Designing a minibinder for a PepSY domain-containing protein

The target is a PepSY domain-containing protein from Pseudomonadota.

Target sequence, possibly one domain of the protein: MTIHKNLSMVMLTAALLASRAALADAPGADWITNQQAIQKLTEQGYANAYLKADDGHWEGEATKNGHIYELHVDPHSGAITKSERKH

Starting binder sequence: SILEEVKIVIDGVTFTVAIARDGDEIVLFINSNEQGVTEEQAEKVIREAKRIVVERFPEDVREARRNVVRMNVNGRGIEEEQPIQALIEEIQ

This is the structural model for those sequences.
Amino acid sequence: MTIHKNLSMVMLTAALLASRAALADAPGADWITNQQAIQKLTEQGYANAYLKADDGHWEGEATKNGHIYELHVDPHSGAITKSERKH
Amino acid sequence: SILEEVKIVIDGVTFTVAIARDGDEIVLFINSNEQGVTEEQAEKVIREAKRIVVERFPEDVREARRNVVRMNVNGRGIEEEQPIQALIEEIQ
């Protein structure tokens, strides 16, 4: 359930309301970028990565040695904090 | 497992496409380092990737239950899922 109930009369520019509604899984302003995180994965031999902001980190999947991996990348250091082979 | 990796060019934009089978899923990984990929370009490369998997890997398509697109373009990761029958009907 998305948080649609948080409509407030905050002077209430559409930009402010859109900002609150759009923050679900948005990367933080001080995070490394999506492409920087993908570059970290590439340096470790992963390819075909997709990453989205989720639960406070870059999260997604990539391939390595013919296998698909689930991955977390730390948004500040770029460290790969999870790498689990799917099947 | 990875079934095939190809490059597809749409309107001068190069996409890297990896086609995989992961259990009950066909997975289409689609990536571009270009900025400003349009919705139209994304739709075209997705459709071309779907056409390729149905044409070249029909047995994997028939065995799978779902098709998943995992796209990373414009610095964003995007996921789209459909039942495998919908993939087949879309491409016929």
């Amino acid at each position: 359930m998305t948080i649609h109930k948080n409509l407030s009369m905050v002077m209430l520019t559409a930009a402010l309301l859109a900002s609150r509604a759009a923050l679900a899984d948005a990367p933080g302003a001080d995070w490394i970028t999506n492409q920087q995180a993908i570059q970290k994965l590439t340096e470790q031999g992963y390819a075909n990565a997709y990453l989205k902001a989720d639960d406070g980190h870059w999260e997604g999947e990539a391939t390595k040695n013919g296998h698909i991996y689930e991955l977390h990348v730390d948004p500040h250091s770029g460290a790969i904090t999870k790498s689990e082979r799917k099947h | 497992s990875i079934l095939e990796e190809v490059k597809i060019v749409i309107d001068g934009v190069t996409f890297t496409v990896a086609i995989a089978r992961d259990g009950d899923e066909i997975v289409l990984f689609i990536n571009s380092n270009e900025q400003g990929v349009t919705e139209e370009q994304a739709e075209k490369v997705i459709r071309e990737a779907k056409r390729i998997v149905v044409e070249r890997f029909p047995e994997d398509v028939r065995e799978a239950r779902r098709n998943v697109v995992r796209m990373n373009v414009n610095g964003r990761g995007i996921e789209e899922e459909q039942p495998i029958q919908a993939l087949i009907e879309e491409i016929q």

All structures and binding effects here are computed, not measured, and may be mistaken.

Problem 1. Each trial alters the parent, the best design so far, which is initially the starting binder. Its D22 forms a salt bridge with target K86, hydrogen-bonds to H87 and rests against I68. What does the swap D22R do?

Solution. It is predicted to impair binding severely, and the variant cannot be placed reliably on the target. Reversing the charge probably turns the attraction to target K86 into repulsion.

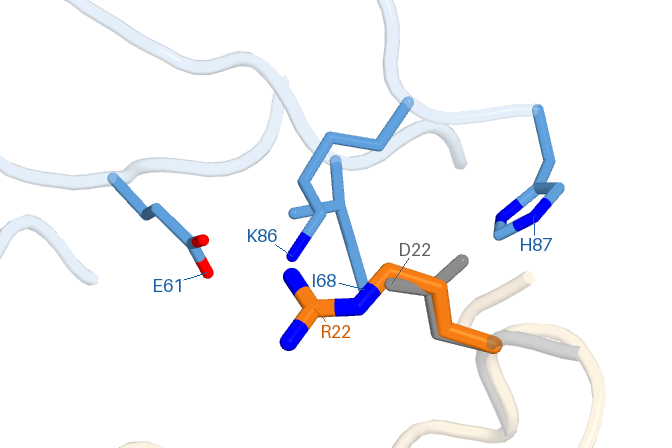
D22R is overlaid on the parent's pose near target E61, I68, K86 and H87, with the old side chain gray, the new one orange and target residues blue. Dashes in these pictures mark polar contacts in a single prediction; the text counts only contacts that most of the models share.

Problem 2. Binder N72, on strand 4, hydrogen-bonds to target N34 and the backbone of L51, and touches I38 and Y50. How does N72W fare?

Solution. Predicted binding is greatly impaired, with no dependable pose. In this parent, the bulky ring may be unable to settle where it would make up for asparagine's hydrogen bonds.

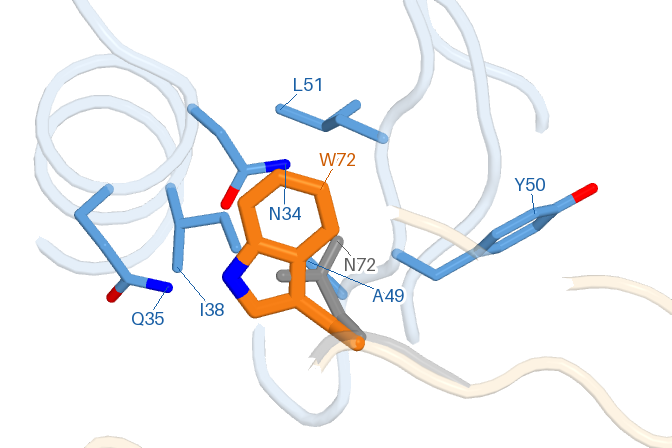
N72W is overlaid on the parent's pose near target N34, I38, Y50 and L51.

Problem 3. Binder I2 lies against target T63 and G66, binder D22 pairs with target K86, and binder R70 touches target Y50 while salt-bridging E61. What follows from I2N/D22E/R70N?

Solution. The set is predicted to impair binding sharply and leaves the docking uncertain. Lost hydrophobic contact, a longer acid or a missing positive charge could each contribute.

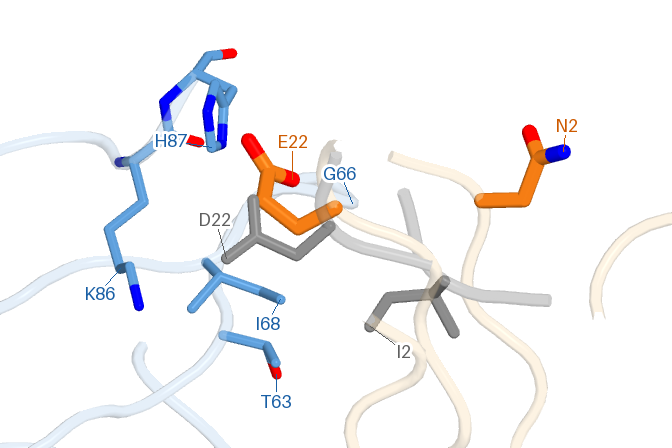
I2N and D22E are laid onto the parent's pose beside target T63, G66, K86 and H87.

Problem 4. Binder E5 hydrogen-bonds to target N48, binder F29 sits against target N48, E61, T63 and I68, and binder M71 grazes target Y50. What about E5W/F29Y/M71F?

Solution. A large impairment of binding is predicted, and no clear arrangement emerges. Two new rings and an added hydroxyl may crowd the interface, though no single swap can be blamed.

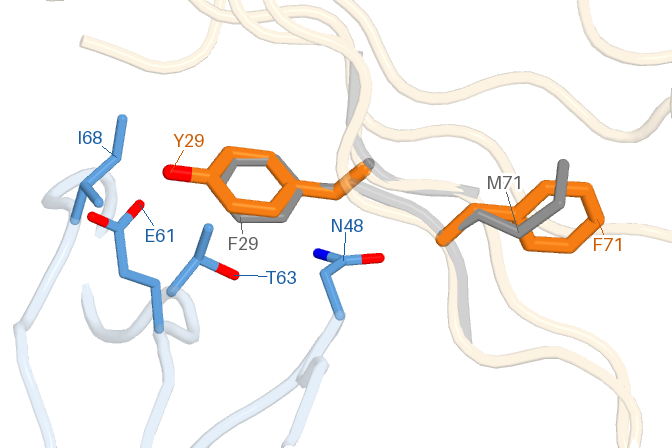
F29Y and M71F appear on the parent's pose with target N48, E61, T63 and I68.

Problem 5. Binder D22, on strand 2, touches the target's hydrophobic I68 as well as K86 and H87. Does D22L help or hurt?

Solution. Leucine is predicted to impair binding heavily, with no trustworthy pose. It can make neither the salt bridge nor the side-chain hydrogen bond, and hydrophobic contact apparently does not compensate.

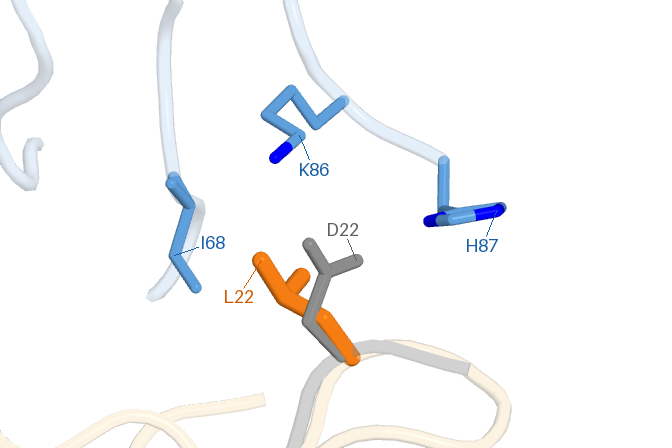
D22L is superimposed on the parent's pose beside target I68, K86 and H87.

Problem 6. Binder E79, on strand 5, hydrogen-bonds to target Y50 and salt-bridges K52, while binder D22 and F29 both touch target I68. What does D22G/F29Y/E79I bring?

Solution. Binding is predicted to be strongly impaired, and the complex is poorly defined. A likely cause is the removal of the acids that pair with target K86 and K52, although the tyrosine may contribute.

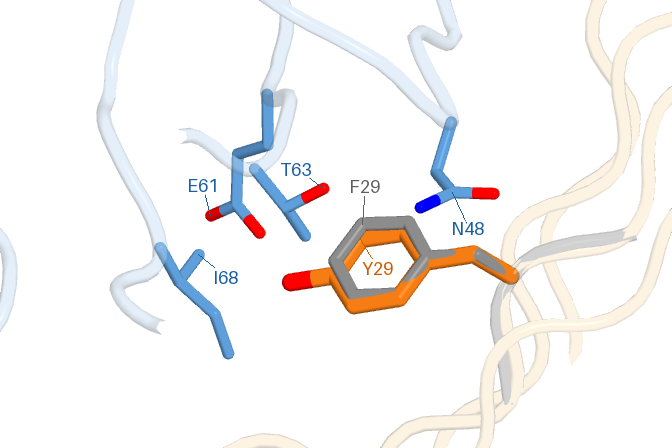
F29Y is laid onto the parent's pose among target N48, E61, T63 and I68.

Problem 7. Binder A20, on strand 2, only brushes target I68. What happens with A20F?

Solution. This swap is predicted to impair binding. The ring reaches target T63, G66 and I68, and the binder shifts, bringing its V27 against target I68 and its G75 backbone into a hydrogen bond with target N34. However, binder I2 loses target T63 and G66, and binder E5 loses target N48. The ring seems to displace contacts worth more than those it adds.

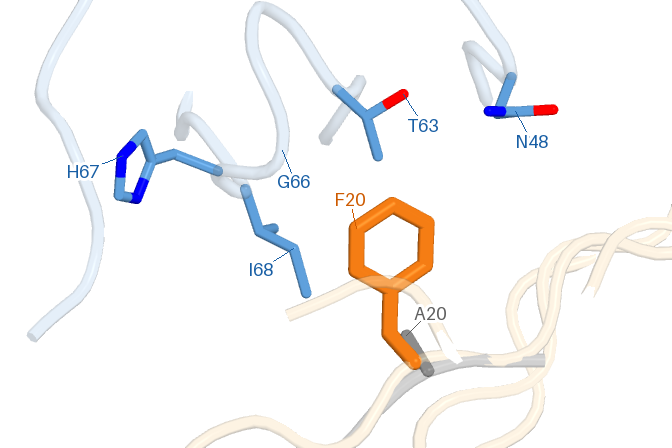
A20F is shown near target T63, G66 and I68, with the parent laid onto the new pose.

Problem 8. From strand 3, the ring of binder F29 meets target N48, E61, T63 and I68, a largely polar group. How does F29N do?

Solution. It is predicted to impair binding markedly, leaving no reliable placement. Even polar side chains offer carbon surfaces, which a broad ring probably covers better than a small amide can.

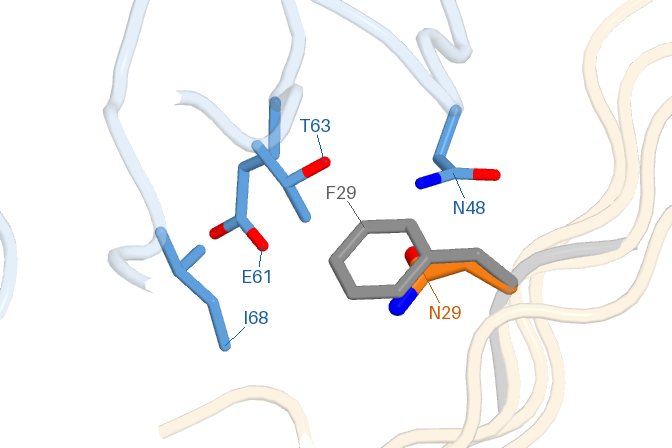
F29N is overlaid on the parent's pose beside target N48, E61, T63 and I68.

Problem 9. Binder E80, on strand 5, has no lasting contact with the target. What is the effect of E80T?

Solution. E80T is predicted to improve binding, and this variant becomes the parent. The threonine makes no steady contact either, but the pose moves. Binder A20 meets target I68, binder D22 nears the like-charged target E61, and binder N72 and G77 lose their hydrogen bonds to target L51. These contacts do not explain the gain. Threonine's preference for strands may play a part.

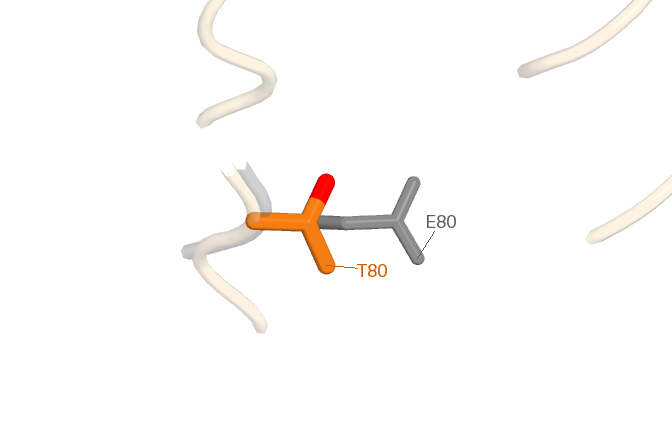
E80T is shown with the earlier binder laid onto the new pose and no target residue near enough to draw.

Problem 10. With E80T in place, binder N72 retains just its hydrogen bond to target N34. What does N72W do here?

Solution. The swap is again predicted to impair binding severely, with no convincing pose. E80T alone apparently does not provide a setting that suits the ring.

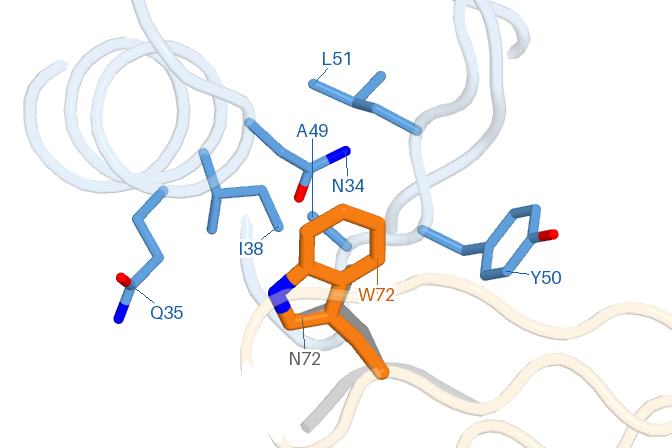
N72W is laid onto the parent's pose near target N34, Q35, Y50 and L51.

Problem 11. Binder E5 and F29 both contact target N48, while binder R70 leans on target Y50 and pairs with E61. How does E5L/F29W/R70K compare with the parent?

Solution. Together the swaps are predicted to impair binding greatly, and the docking is unresolved. Lysine preserves the charge, so the larger ring or the lost hydrogen bond from binder E5 may matter more, but the effects are not separated.

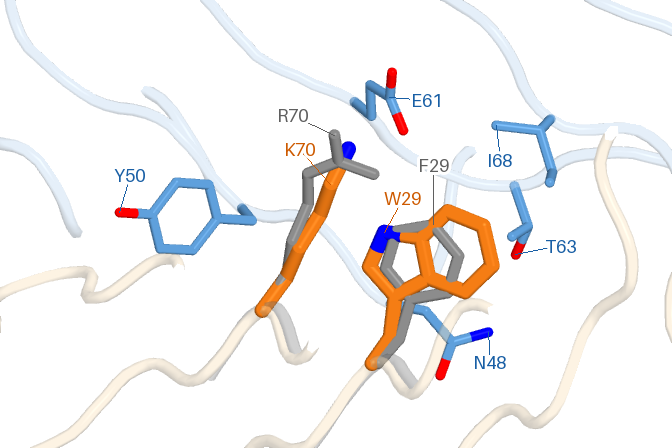
F29W and R70K appear on the parent's pose with target N48, Y50, E61 and I68.

Problem 12. Binder D22 still salt-bridges target K86, hydrogen-bonds to H87 and touches I68, with target E61 nearby. What comes of D22E, which adds one carbon?

Solution. Predicted binding is sharply impaired. Glutamate keeps the salt bridge but not the hydrogen bond to target H87. Binder I2 also loses a backbone hydrogen bond with target G66, and binder F29 leaves target T63. Side-chain length evidently matters here as well as charge.

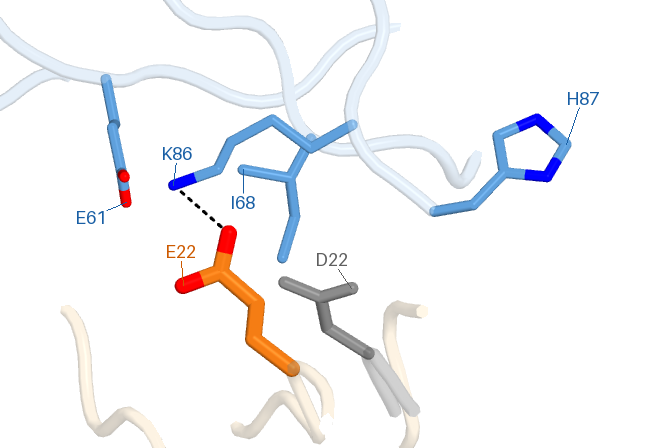
D22E is shown with target E61, I68, K86 and H87.

Problem 13. Binder N74 lies in a loop and makes only glancing contact with target Q35. What does N74Q change?

Solution. It is predicted to impair binding heavily, and no dependable complex emerges. So faint a contact cannot explain this. The loop may need a backbone shape that asparagine adopts more readily than glutamine.

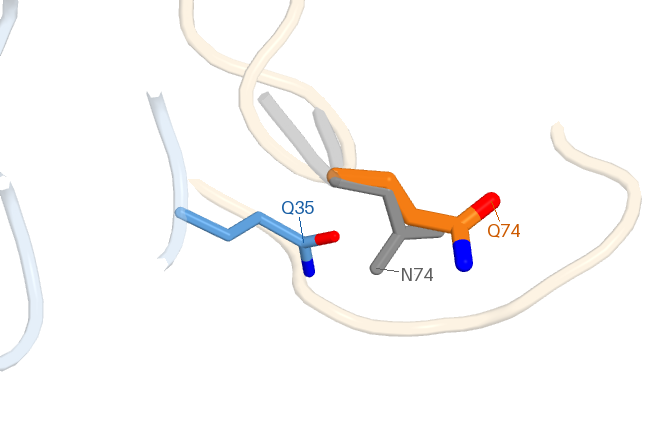
N74Q is overlaid on the parent's pose next to target Q35.

Problem 14. Binder I2 touches target T63 and G66, binder R70 engages target Y50 and E61, and binder N72 hydrogen-bonds to target N34. What results from I2A/R70K/N72W?

Solution. The combination is predicted to improve binding, and all three swaps join E80T in the parent. In a shifted pose, binder W72 nestles against target N34, Y50, K52 and W58. Binder K70 keeps the salt bridge to target E61, despite lying near the positive K86, and binder A2 still touches target T63. Binder F29, N33 and E39 gain contact with target Y50, Q35 and L12, respectively. Binder D22 moves away from target E61, while binder E5 and A20 let go of target N48 and I68.

Aromatic neighbors and a lysine's carbon chain suit tryptophan, yet N72W alone impairs predicted binding in both earlier parents. Perhaps the smaller side chain at binder position 2 or 70, or both, permits the shift that accommodates the ring. No one swap can take the credit.

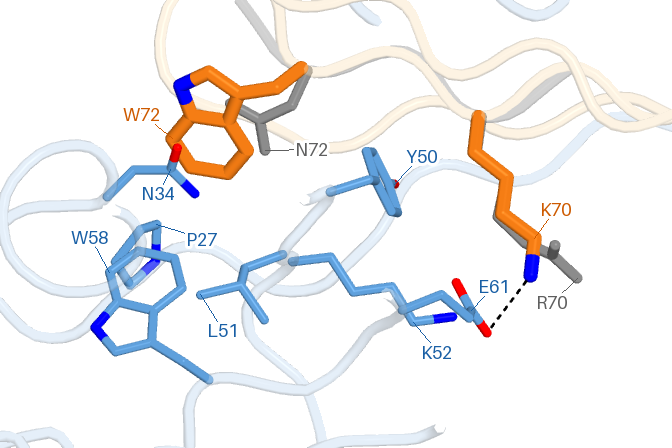
N72W and R70K are shown near target N34, Y50, K52, W58 and E61, with the earlier binder laid onto the new pose.

Problem 15. Binder D22 holds target K86 and H87. Binder E79 engages target Y50 and K52 and pairs its backbone with A22, and binder T80 now rests on target T13 and A21. How does D22E/E79V/T80L fare?

Solution. A severe impairment of binding is predicted, with the pose in doubt. D22E is unfavorable alone in the previous parent, and valine gives up the salt bridge to target K52, so both are plausible causes. Leucine's share is unknown.

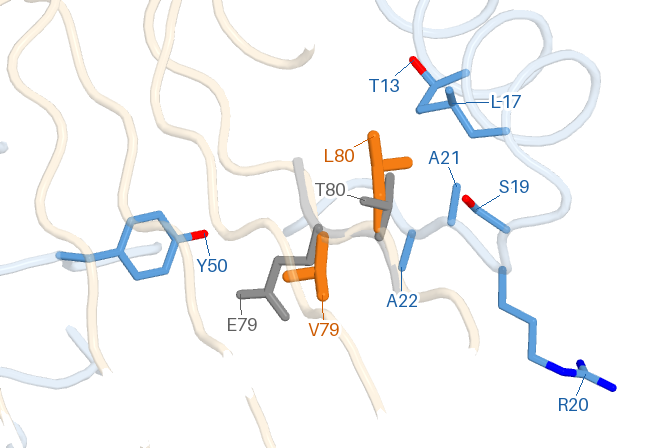
E79V and T80L are laid onto the parent's pose near target T13, A21, A22 and Y50.

Problem 16. Binder F29 touches target Y50 and E61. Binder E39, in helix 1, hydrogen-bonds to target S8 and touches M9 and L12. Binder R76 lies along target L23, D25 and A26, hydrogen-bonding to the backbone of A24 and D25. What does F29V/E39Q/R76I do?

Solution. These swaps are predicted to impair binding strongly, and the binder finds no reliable position. Valine covers less surface than phenylalanine, and isoleucine lacks arginine's reach and hydrogen-bond donors. Either loss, or neutralizing the glutamate, could be responsible.

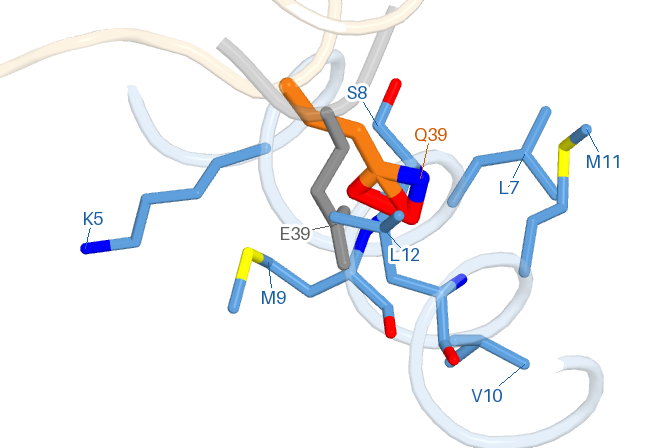
E39Q is shown near target K5, S8, M9 and L12.

Problem 17. Binder F29 and W72 both meet target Y50, with W72 also reaching target W58, while binder G75, in a loop, skims target P27. What about F29I/W72I/G75F?

Solution. Binding is predicted to be greatly impaired, and the arrangement is uncertain. The isoleucines probably cannot replace the broad aromatic faces, and losing glycine may also strain the loop.

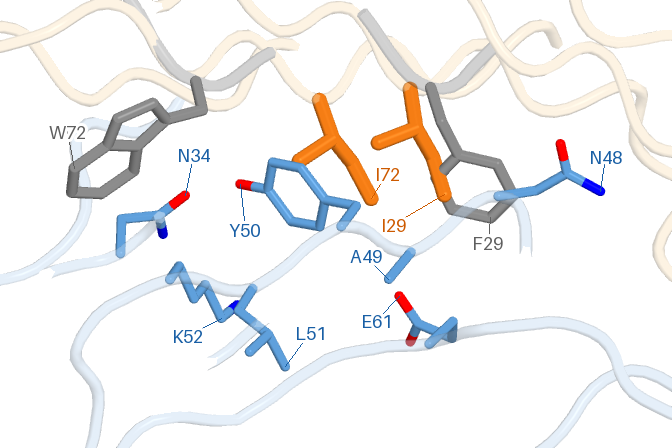
W72I and F29I appear on the parent's pose with target N34, Y50, K52 and E61.

Problem 18. Binder G75, just before strand 5, has only marginal contact with target P27. What is the effect of G75R?

Solution. Arginine is predicted to impair binding severely, with no trustworthy pose. The contacts offer little explanation. The turn may depend on glycine's backbone freedom, or lack room for a long side chain.

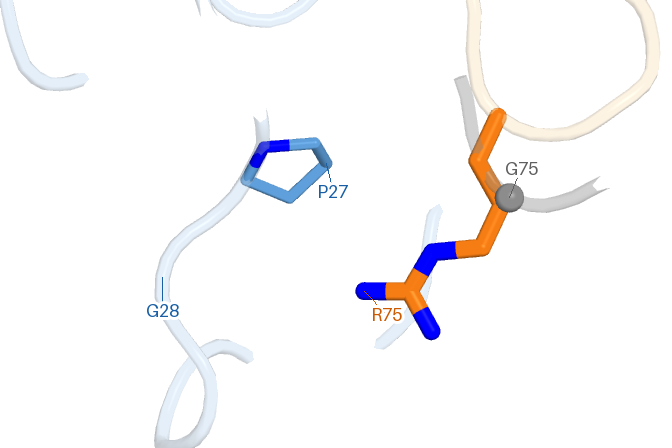
G75R is shown beside target P27 and G28.

The best design overall comes from trial 14 and carries I2A/R70K/N72W/E80T. Together these swaps are predicted to improve binding greatly over the start, and the interface is modelled with confidence.

Final binder sequence: SALEEVKIVIDGVTFTVAIARDGDEIVLFINSNEQGVTEEQAEKVIREAKRIVVERFPEDVREARRNVVKMWVNGRGIETEQPIQALIEEIQ

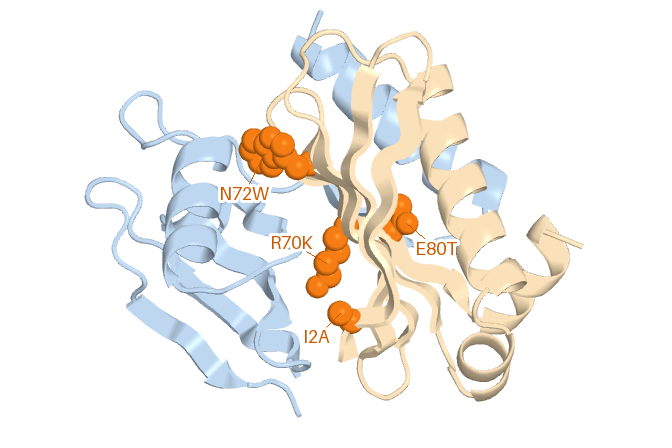
The whole final complex is shown with the target pale blue, the binder pale orange and the side chains changed by I2A/R70K/N72W/E80T as orange spheres.

The predictions favor a binder that brings aromatic rings to target Y50, supported by matched charges. On the binder, that means phenylalanine at 29, an acid at 79 for target K52 and a positive residue at 70 for target E61, though the last two are tested only in combinations. Tryptophan at binder position 72 is favored only alongside A2 and K70, in a design that already has T80. Position 22 has the clearest requirement: aspartate reaches both target K86 and H87, and even glutamate is a poor substitute.

The final model also favors binder strand 5 running along target R20 to A24, held by backbone hydrogen bonds from binder G77, E79 and E81, with arginine at 76 and threonine at 80 adding side-chain contacts. Binder E39 and I78 cover the target helix around M9. The predictions argue against replacing binder D22, shrinking or enlarging F29, placing a bulky ring at position 20, or altering N74 and G75, loop residues that appear to matter despite hardly meeting the target.